Scientist: The target is a translation elongation factor EFTu-like domain-containing protein, with this sequence: MESWEEEIGQVDHFYSHAHIAGIWLKNGKLKLGDRVHIKGHTTDFEETVTSMQVEHMDVREAKPGMHVGIPVHDKVREHDRVFIIHQ

The starting nanobody, numbered sequentially along its chain, is: EVQLVESGGRLVRTGGSLRLSCAASGLTSDKDEMSWFRQAPGKEREVVADIVSQFGISWHADFVKGRFTISRDNAKNTVYLQMNSLKPEDTAVYYCARDEARGKAEVTHWGQGTQVTVSS

Folding the sequences together gives this model.
Amino acid sequence: MESWEEEIGQVDHFYSHAHIAGIWLKNGKLKLGDRVHIKGHTTDFEETVTSMQVEHMDVREAKPGMHVGIPVHDKVREHDRVFIIHQ
Amino acid sequence: EVQLVESGGRLVRTGGSLRLSCAASGLTSDKDEMSWFRQAPGKEREVVADIVSQFGISWHADFVKGRFTISRDNAKNTVYLQMNSLKPEDTAVYYCARDEARGKAEVTHWGQGTQVTVSS
Repeated sequence: MESWEEEIGQVDHFYSHAHIAGIWLKNGKLKLGDRVHIKGHTTDFEETVTSMQVEHMDVREAKPGMHVGIPVHDKVREHDRVFIIHQ
Repeated sequence: EVQLVESGGRLVRTGGSLRLSCAASGLTSDKDEMSWFRQAPGKEREVVADIVSQFGISWHADFVKGRFTISRDNAKNTVYLQMNSLKPEDTAVYYCARDEARGKAEVTHWGQGTQVTVSS
């Protein structure tokens, strides 16, 4: 079975010292353990969601409309597109 | 205009504690990363701790983990560094910094610094 990707939101900010991507979830749900693909002009990598924060709280899932913070291993930029990878 | 004013640096004995404060004014966004840096004589400035305002996430460098704690009082726009179990190696000028980097990993504002001296 081939994987496919669902666009779920976009990066709204990058916190460079903490290595946190701030993501606005426009569509779709995000859960701990999900694989995401972050794509932009200079950005193209996958990340496993190892933790999430919403409004200063650790959460296990985040719903459309929320702004979430997740750790990333590489730089992201505002407006980079965020996709969830489905297997 | 953003202004950062540090206070609280002083002379303390080894094993002592100290709390640094950074009063921030002119902030218009919760999308910032506030940091403490330090610079010892003859050394490069190094990051000690960060706090991400939007999510309340903090990070501490390994050399201070378990001894220093960054925190923020959003109502006062003040960032703190609680420093416990101080060692002579912690002697440095401590700077408050703000980073609005849009993916550039760049400090945009610096405070004036506050001297911390830890005697043996």

Colleague: The structures are modeled rather than measured, so every effect on binding is a prediction.

Scientist: What happens with tyrosine in place of Phe55, in the binder's CDR2?

Colleague: The model makes that variant less likely to bind. The mutation adds a hydroxyl to the ring, but neither version settles reliably on the target, so contacts cannot explain the drop. The starting sequence remains the template, the best design so far.

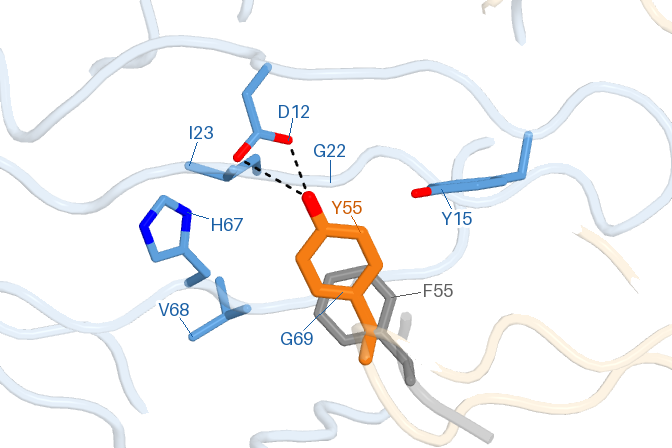
Tyrosine in place of Phe55 near target Tyr15, Gly22 and Val68, with the old side chain gray, the new one orange and target residues blue. Here and below, any dashes link polar atoms that lie close in one sampled model; the discussion ignores those that don't recur across predictions.

Scientist: And histidine in place of Arg102, in CDR3?

Colleague: Predicted binding is about as likely as before. A long, positive side chain becomes a shorter, mostly neutral ring, with the binder's placement still uncertain. The template keeps arginine.

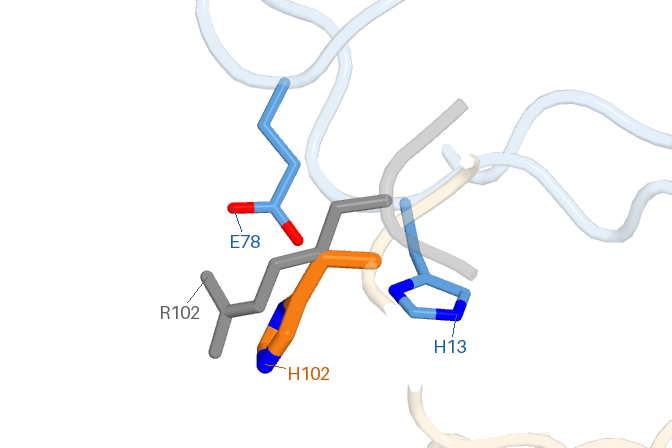
Histidine in place of Arg102, with target His13 and Glu78.

Scientist: What about glycine in place of Ser35, in CDR1?

Colleague: Again the modeled chance of binding hardly moves. Removing the small polar side chain leaves the pose unresolved, and serine stays.

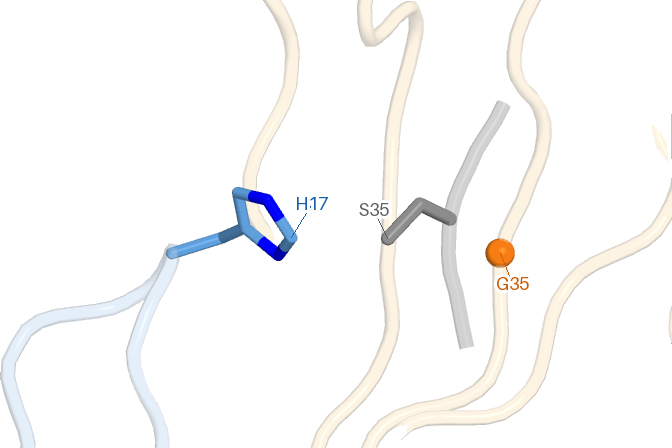
Glycine in place of Ser35, with target His17.

Scientist: How does methionine in place of Ser53 fare in CDR2?

Colleague: It is less likely to bind, by the model. Methionine is longer and more hydrophobic, but without a dependable pose for either design, the cause is unclear. The template is unchanged.

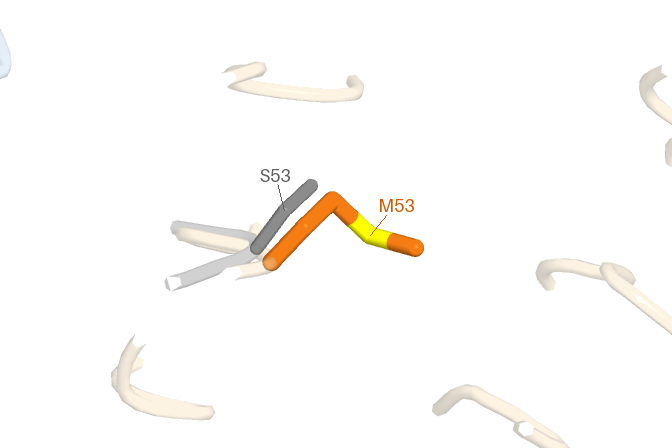
Methionine in place of Ser53, with no target residue near enough to draw.

Scientist: Next door, what does tyrosine in place of Gln54 do?

Colleague: It makes binding more likely in the model, and this variant becomes the template. The previously uncertain binder now has a defined pose. Its Tyr54 lies against target Glu55 and His67, and its backbone hydrogen-bonds to the backbones of target Glu55 and His56. Glutamine has the same backbone atoms, so I infer that the broad, rigid ring helps hold them where they can pair with that target loop.

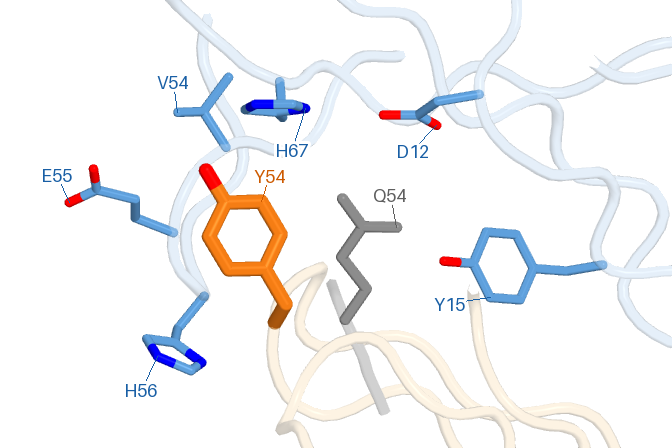
Tyrosine in place of Gln54, with target Val54, Glu55, His56 and His67.

Scientist: Suppose there is serine in place of Tyr54.

Colleague: Then predicted binding is far less likely. Serine offers a hydroxyl but no ring to cover target Glu55 and His67, and the pose becomes unreliable. A small polar side chain seems insufficient, so tyrosine stays.

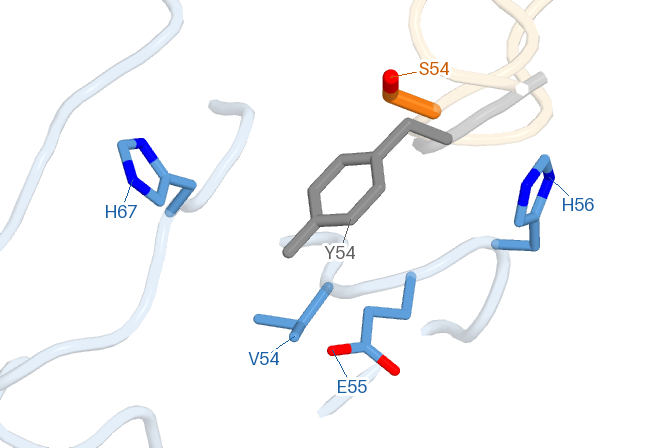
Serine in place of Tyr54, with target Glu55, His56 and His67.

Scientist: What comes of pairing threonine in place of Asp50, in CDR2, with threonine in place of Ala101, in CDR3?

Colleague: By the model, the pair is about as likely to bind as the template, and neither mutation is kept. Thr50 still touches target His17 but lacks aspartate's hydrogen bond to it. Ala101's backbone bond to target His13 goes, and Thr101 finds no lasting partner.

The pose also shifts. Binder Lys31 trades its backbone bond to target Tyr15 for one to His13 and leaves target His67, while binder Val47 leaves target His17. Binder Glu33 gains hydrogen bonds to the backbone of target Ser16 and His17. These gains may offset the losses.

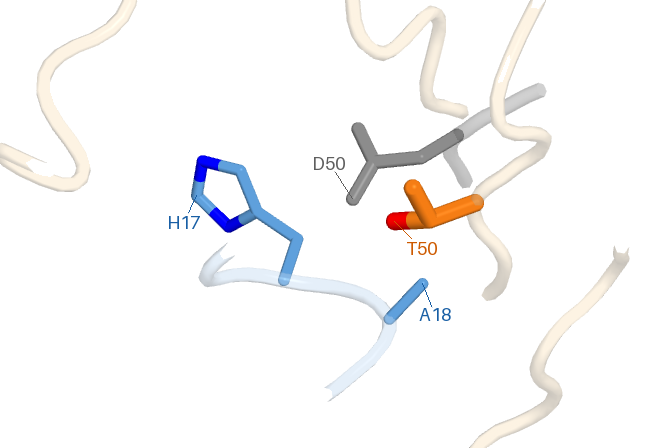
Threonine in place of Asp50, with target His17 and Ala18.

Scientist: How about leucine in place of Tyr54?

Colleague: The model finds it less likely to bind. Where tyrosine rests on target Glu55 and His67, leucine gives no trustworthy placement. The setback is smaller than with serine, suggesting that hydrophobic bulk offers something but cannot replace tyrosine, which the template retains.

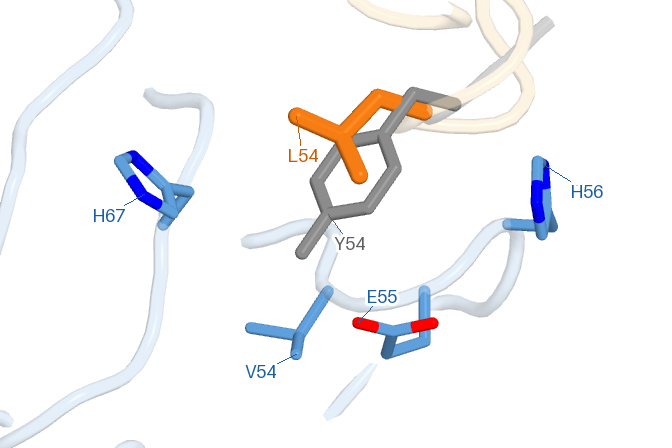
Leucine in place of Tyr54, with target Val54, Glu55 and His67.

Scientist: And glutamine in place of Ser53?

Colleague: The predicted likelihood of binding is essentially unchanged. Both residues hydrogen-bond to target His56 through their backbone. Glutamine also leans against that histidine, but the added contact brings no evident benefit, and it is not carried forward.

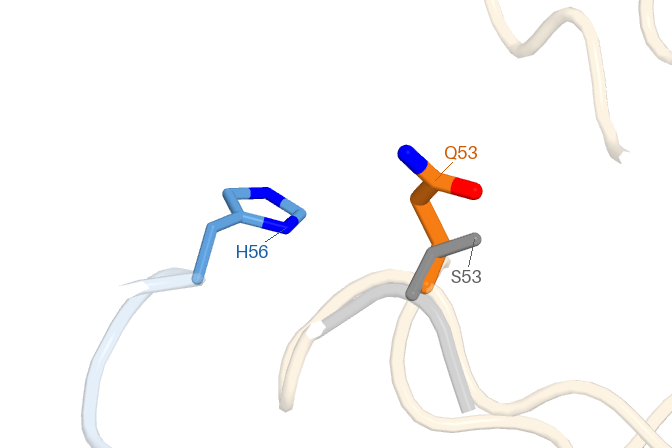
Glutamine in place of Ser53, with target His56.

Scientist: The next round has threonine in place of Phe55 and, in CDR3, threonine in place of Asp99. What is the result?

Colleague: That design is far less likely to bind, by the model, and is set aside. In the template, Phe55 nestles against target Tyr15, Gln53, Val68 and Gly69, while Asp99 hydrogen-bonds to target His13. The variant has no well-defined pose. Threonine lacks both the ring's breadth and the aspartate's charge, so either mutation, or both, could be responsible.

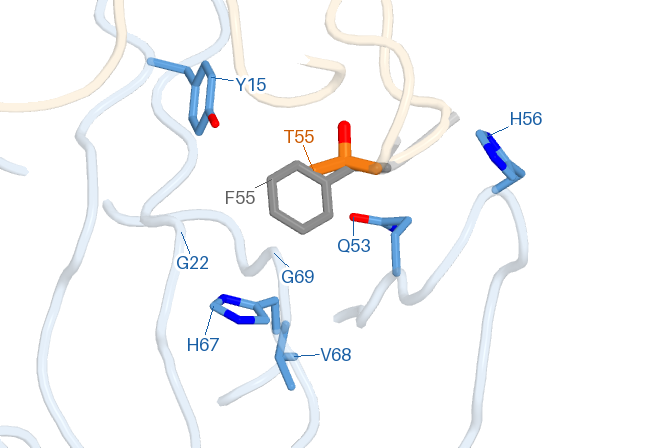
Threonine in place of Phe55, overlaid on the template's pose, with target Tyr15, Gln53, Val68 and Gly69.

Scientist: What about arginine in place of Lys31, in CDR1, together with tyrosine in place of Phe55?

Colleague: Modeled binding becomes more likely, and both mutations enter the template. Arg31 keeps lysine's backbone bond to target Tyr15 and its contact with target His67. Tyr55 keeps phenylalanine's neighbors and also reaches target Gly22, whose lack of a side chain may leave room for the hydroxyl. Elsewhere, binder Asp30 gains a hydrogen bond to target His56, and the backbone of binder Glu100 gains one to target His13, while Tyr54 loses its backbone bond to target Glu55.

Neither mutation can take the credit alone. Tyr55 by itself is unfavorable in the first round, so it may depend on Tyr54 or Arg31, or the arginine may supply the gain.

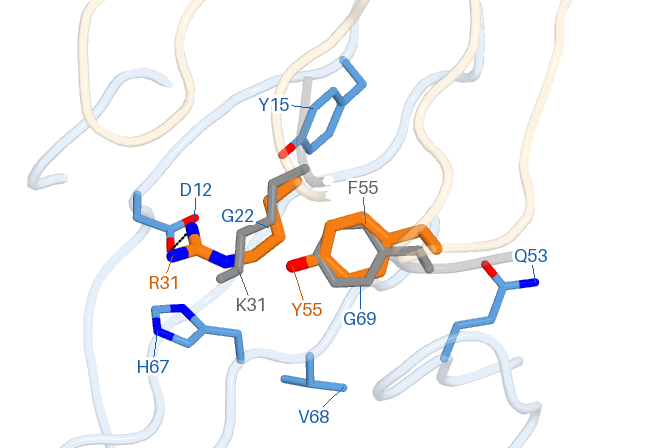
Arginine in place of Lys31 and tyrosine in place of Phe55, with target Asp12, Tyr15, Gly22 and His67.

Scientist: What follows from tyrosine in place of Asp99?

Colleague: Binding is much less likely in the prediction. Aspartate's hydrogen bond to target His13 disappears, and tyrosine makes no consistent contact. The backbones of binder Glu100 and Gly103 lose their bonds to that histidine too. The compact carboxylate probably helps organize CDR3 around His13 in a way a bulky ring cannot, and Asp99 stays.

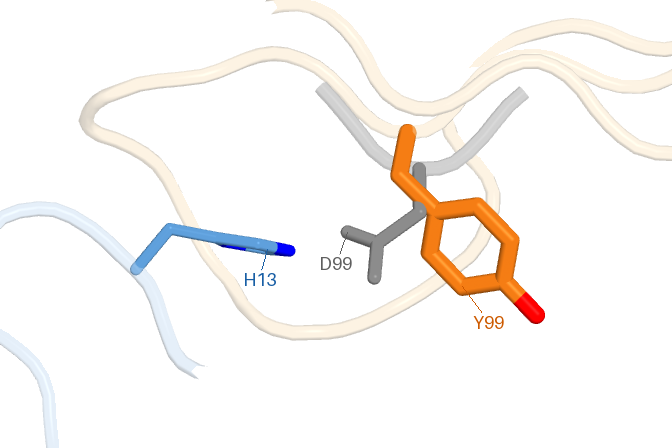
Tyrosine in place of Asp99, with target His13.

Scientist: How does histidine in place of Tyr54 compare?

Colleague: It is far less likely to bind, according to the model. In this template, Tyr54 sits against target Val54, Glu55 and His67, pairs backbones with His56, and hydrogen-bonds through its side chain to the backbone of His67. With histidine, the binder cannot be placed with confidence. Aromaticity alone appears inadequate, perhaps because this smaller ring lacks tyrosine's surface and reach. The template keeps Tyr54.

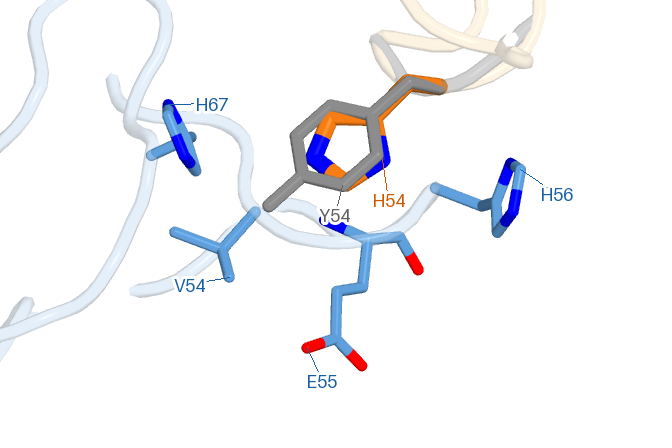
Histidine in place of Tyr54, overlaid on the template's pose, with target Val54, Glu55, His56 and His67.

Scientist: And threonine in place of Ser53?

Colleague: This one is more likely to bind, by the model, and becomes the template. The backbone bond to target His56 is the same before and after, so the contacts do not explain the gain. Threonine's short, branched side chain might steady CDR2 in a way that serine, glutamine and methionine do not.

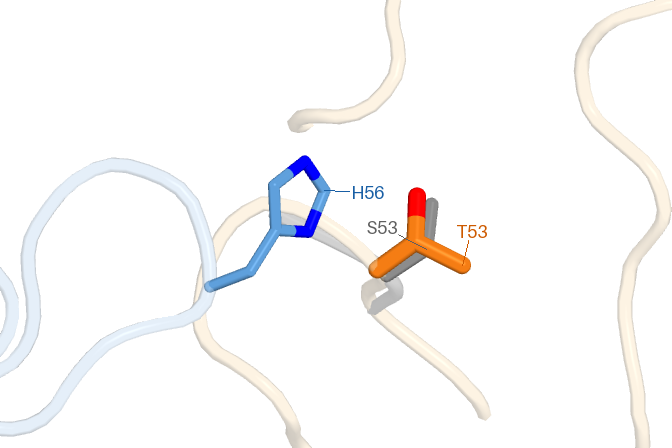
Threonine in place of Ser53, with target His56.

Scientist: In CDR3, what does asparagine in place of Gly103 do?

Colleague: It leaves the design less likely to bind in the model, so glycine stays. Gly103's backbone bond to target His13 is lost, and asparagine only grazes target Glu78. Glycine may permit a bend or close approach that the larger residue hinders.

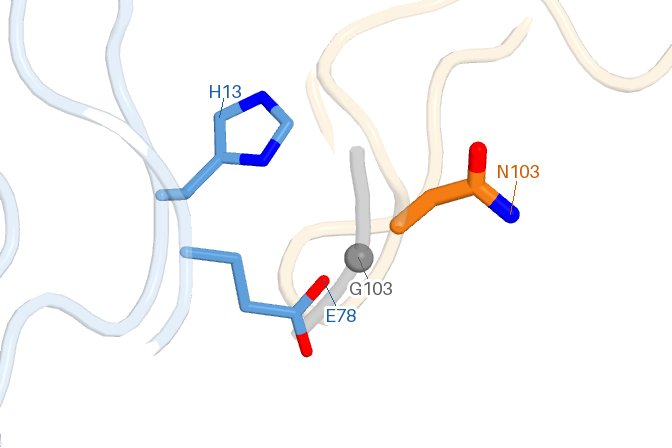
Asparagine in place of Gly103, with target His13 and Glu78.

Scientist: What about glycine in place of Arg102?

Colleague: The model makes binding more likely, and the mutation is kept. Arginine only brushes target Asp12 and His13, whereas glycine's backbone hydrogen-bonds to both, including a bond to Asp12's own backbone. Backbone bonds from binder Thr53 to target His56 and from binder Glu100 to target His13 are lost. Since histidine at 102 makes little difference on the starting sequence, the benefit may come from glycine's flexibility more than from removing a charge.

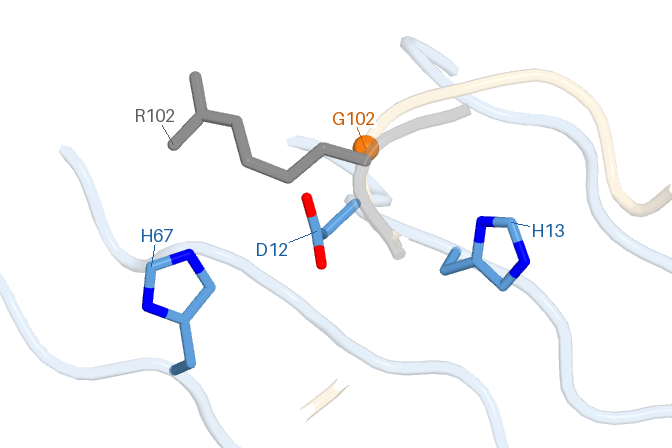
Glycine in place of Arg102, with target Asp12, His13 and His67.

Scientist: Which design ranks highest overall?

Colleague: The one combining Arg31, Thr53, Tyr54, Tyr55 and Gly102. By the model, it is far more likely to bind than the start, and its interface is predicted with confidence. Its sequence is: EVQLVESGGRLVRTGGSLRLSCAASGLTSDRDEMSWFRQAPGKEREVVADIVTYYGISWHADFVKGRFTISRDNAKNTVYLQMNSLKPEDTAVYYCARDEAGGKAEVTHWGQGTQVTVSS

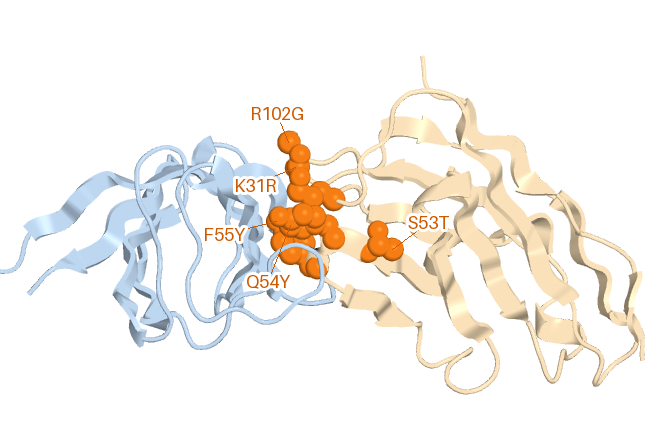
The whole final complex, with the target pale blue, the binder pale orange and side chains that differ from the start as orange spheres.

Scientist: So what does this target want from a binder?

Colleague: The predictions favor two aromatic residues in CDR2. Tyr54 lies along the target's loop from Val54 to His56 and bonds to the backbone of His67, outranking glutamine, serine, leucine and histidine. Tyr55 covers target Tyr15, Gly22, Gln53, Val68 and Gly69, though its advantage over phenylalanine is unproven. Beside them, compact threonine is preferred at 53.

In CDR3, they favor a short acidic residue at 99 and glycines at 102 and 103, which seem to let the backbone approach target Asp12 and His13. Around these anchors in the final model, binder Arg31 forms a salt bridge with target Asp12. Binder Glu33, Val52 and Ile57 meet target Tyr15, and binder Val47, Asp50 and Trp59 surround target His17, although none of these supporting positions is varied alone.

The predictions argue against smaller side chains at 54, methionine at 53, a bulky ring at 99, asparagine at 103, and threonines at 55 and 99 together. Overall, they favor broad rings in CDR2 and small residues where CDR3 meets the target.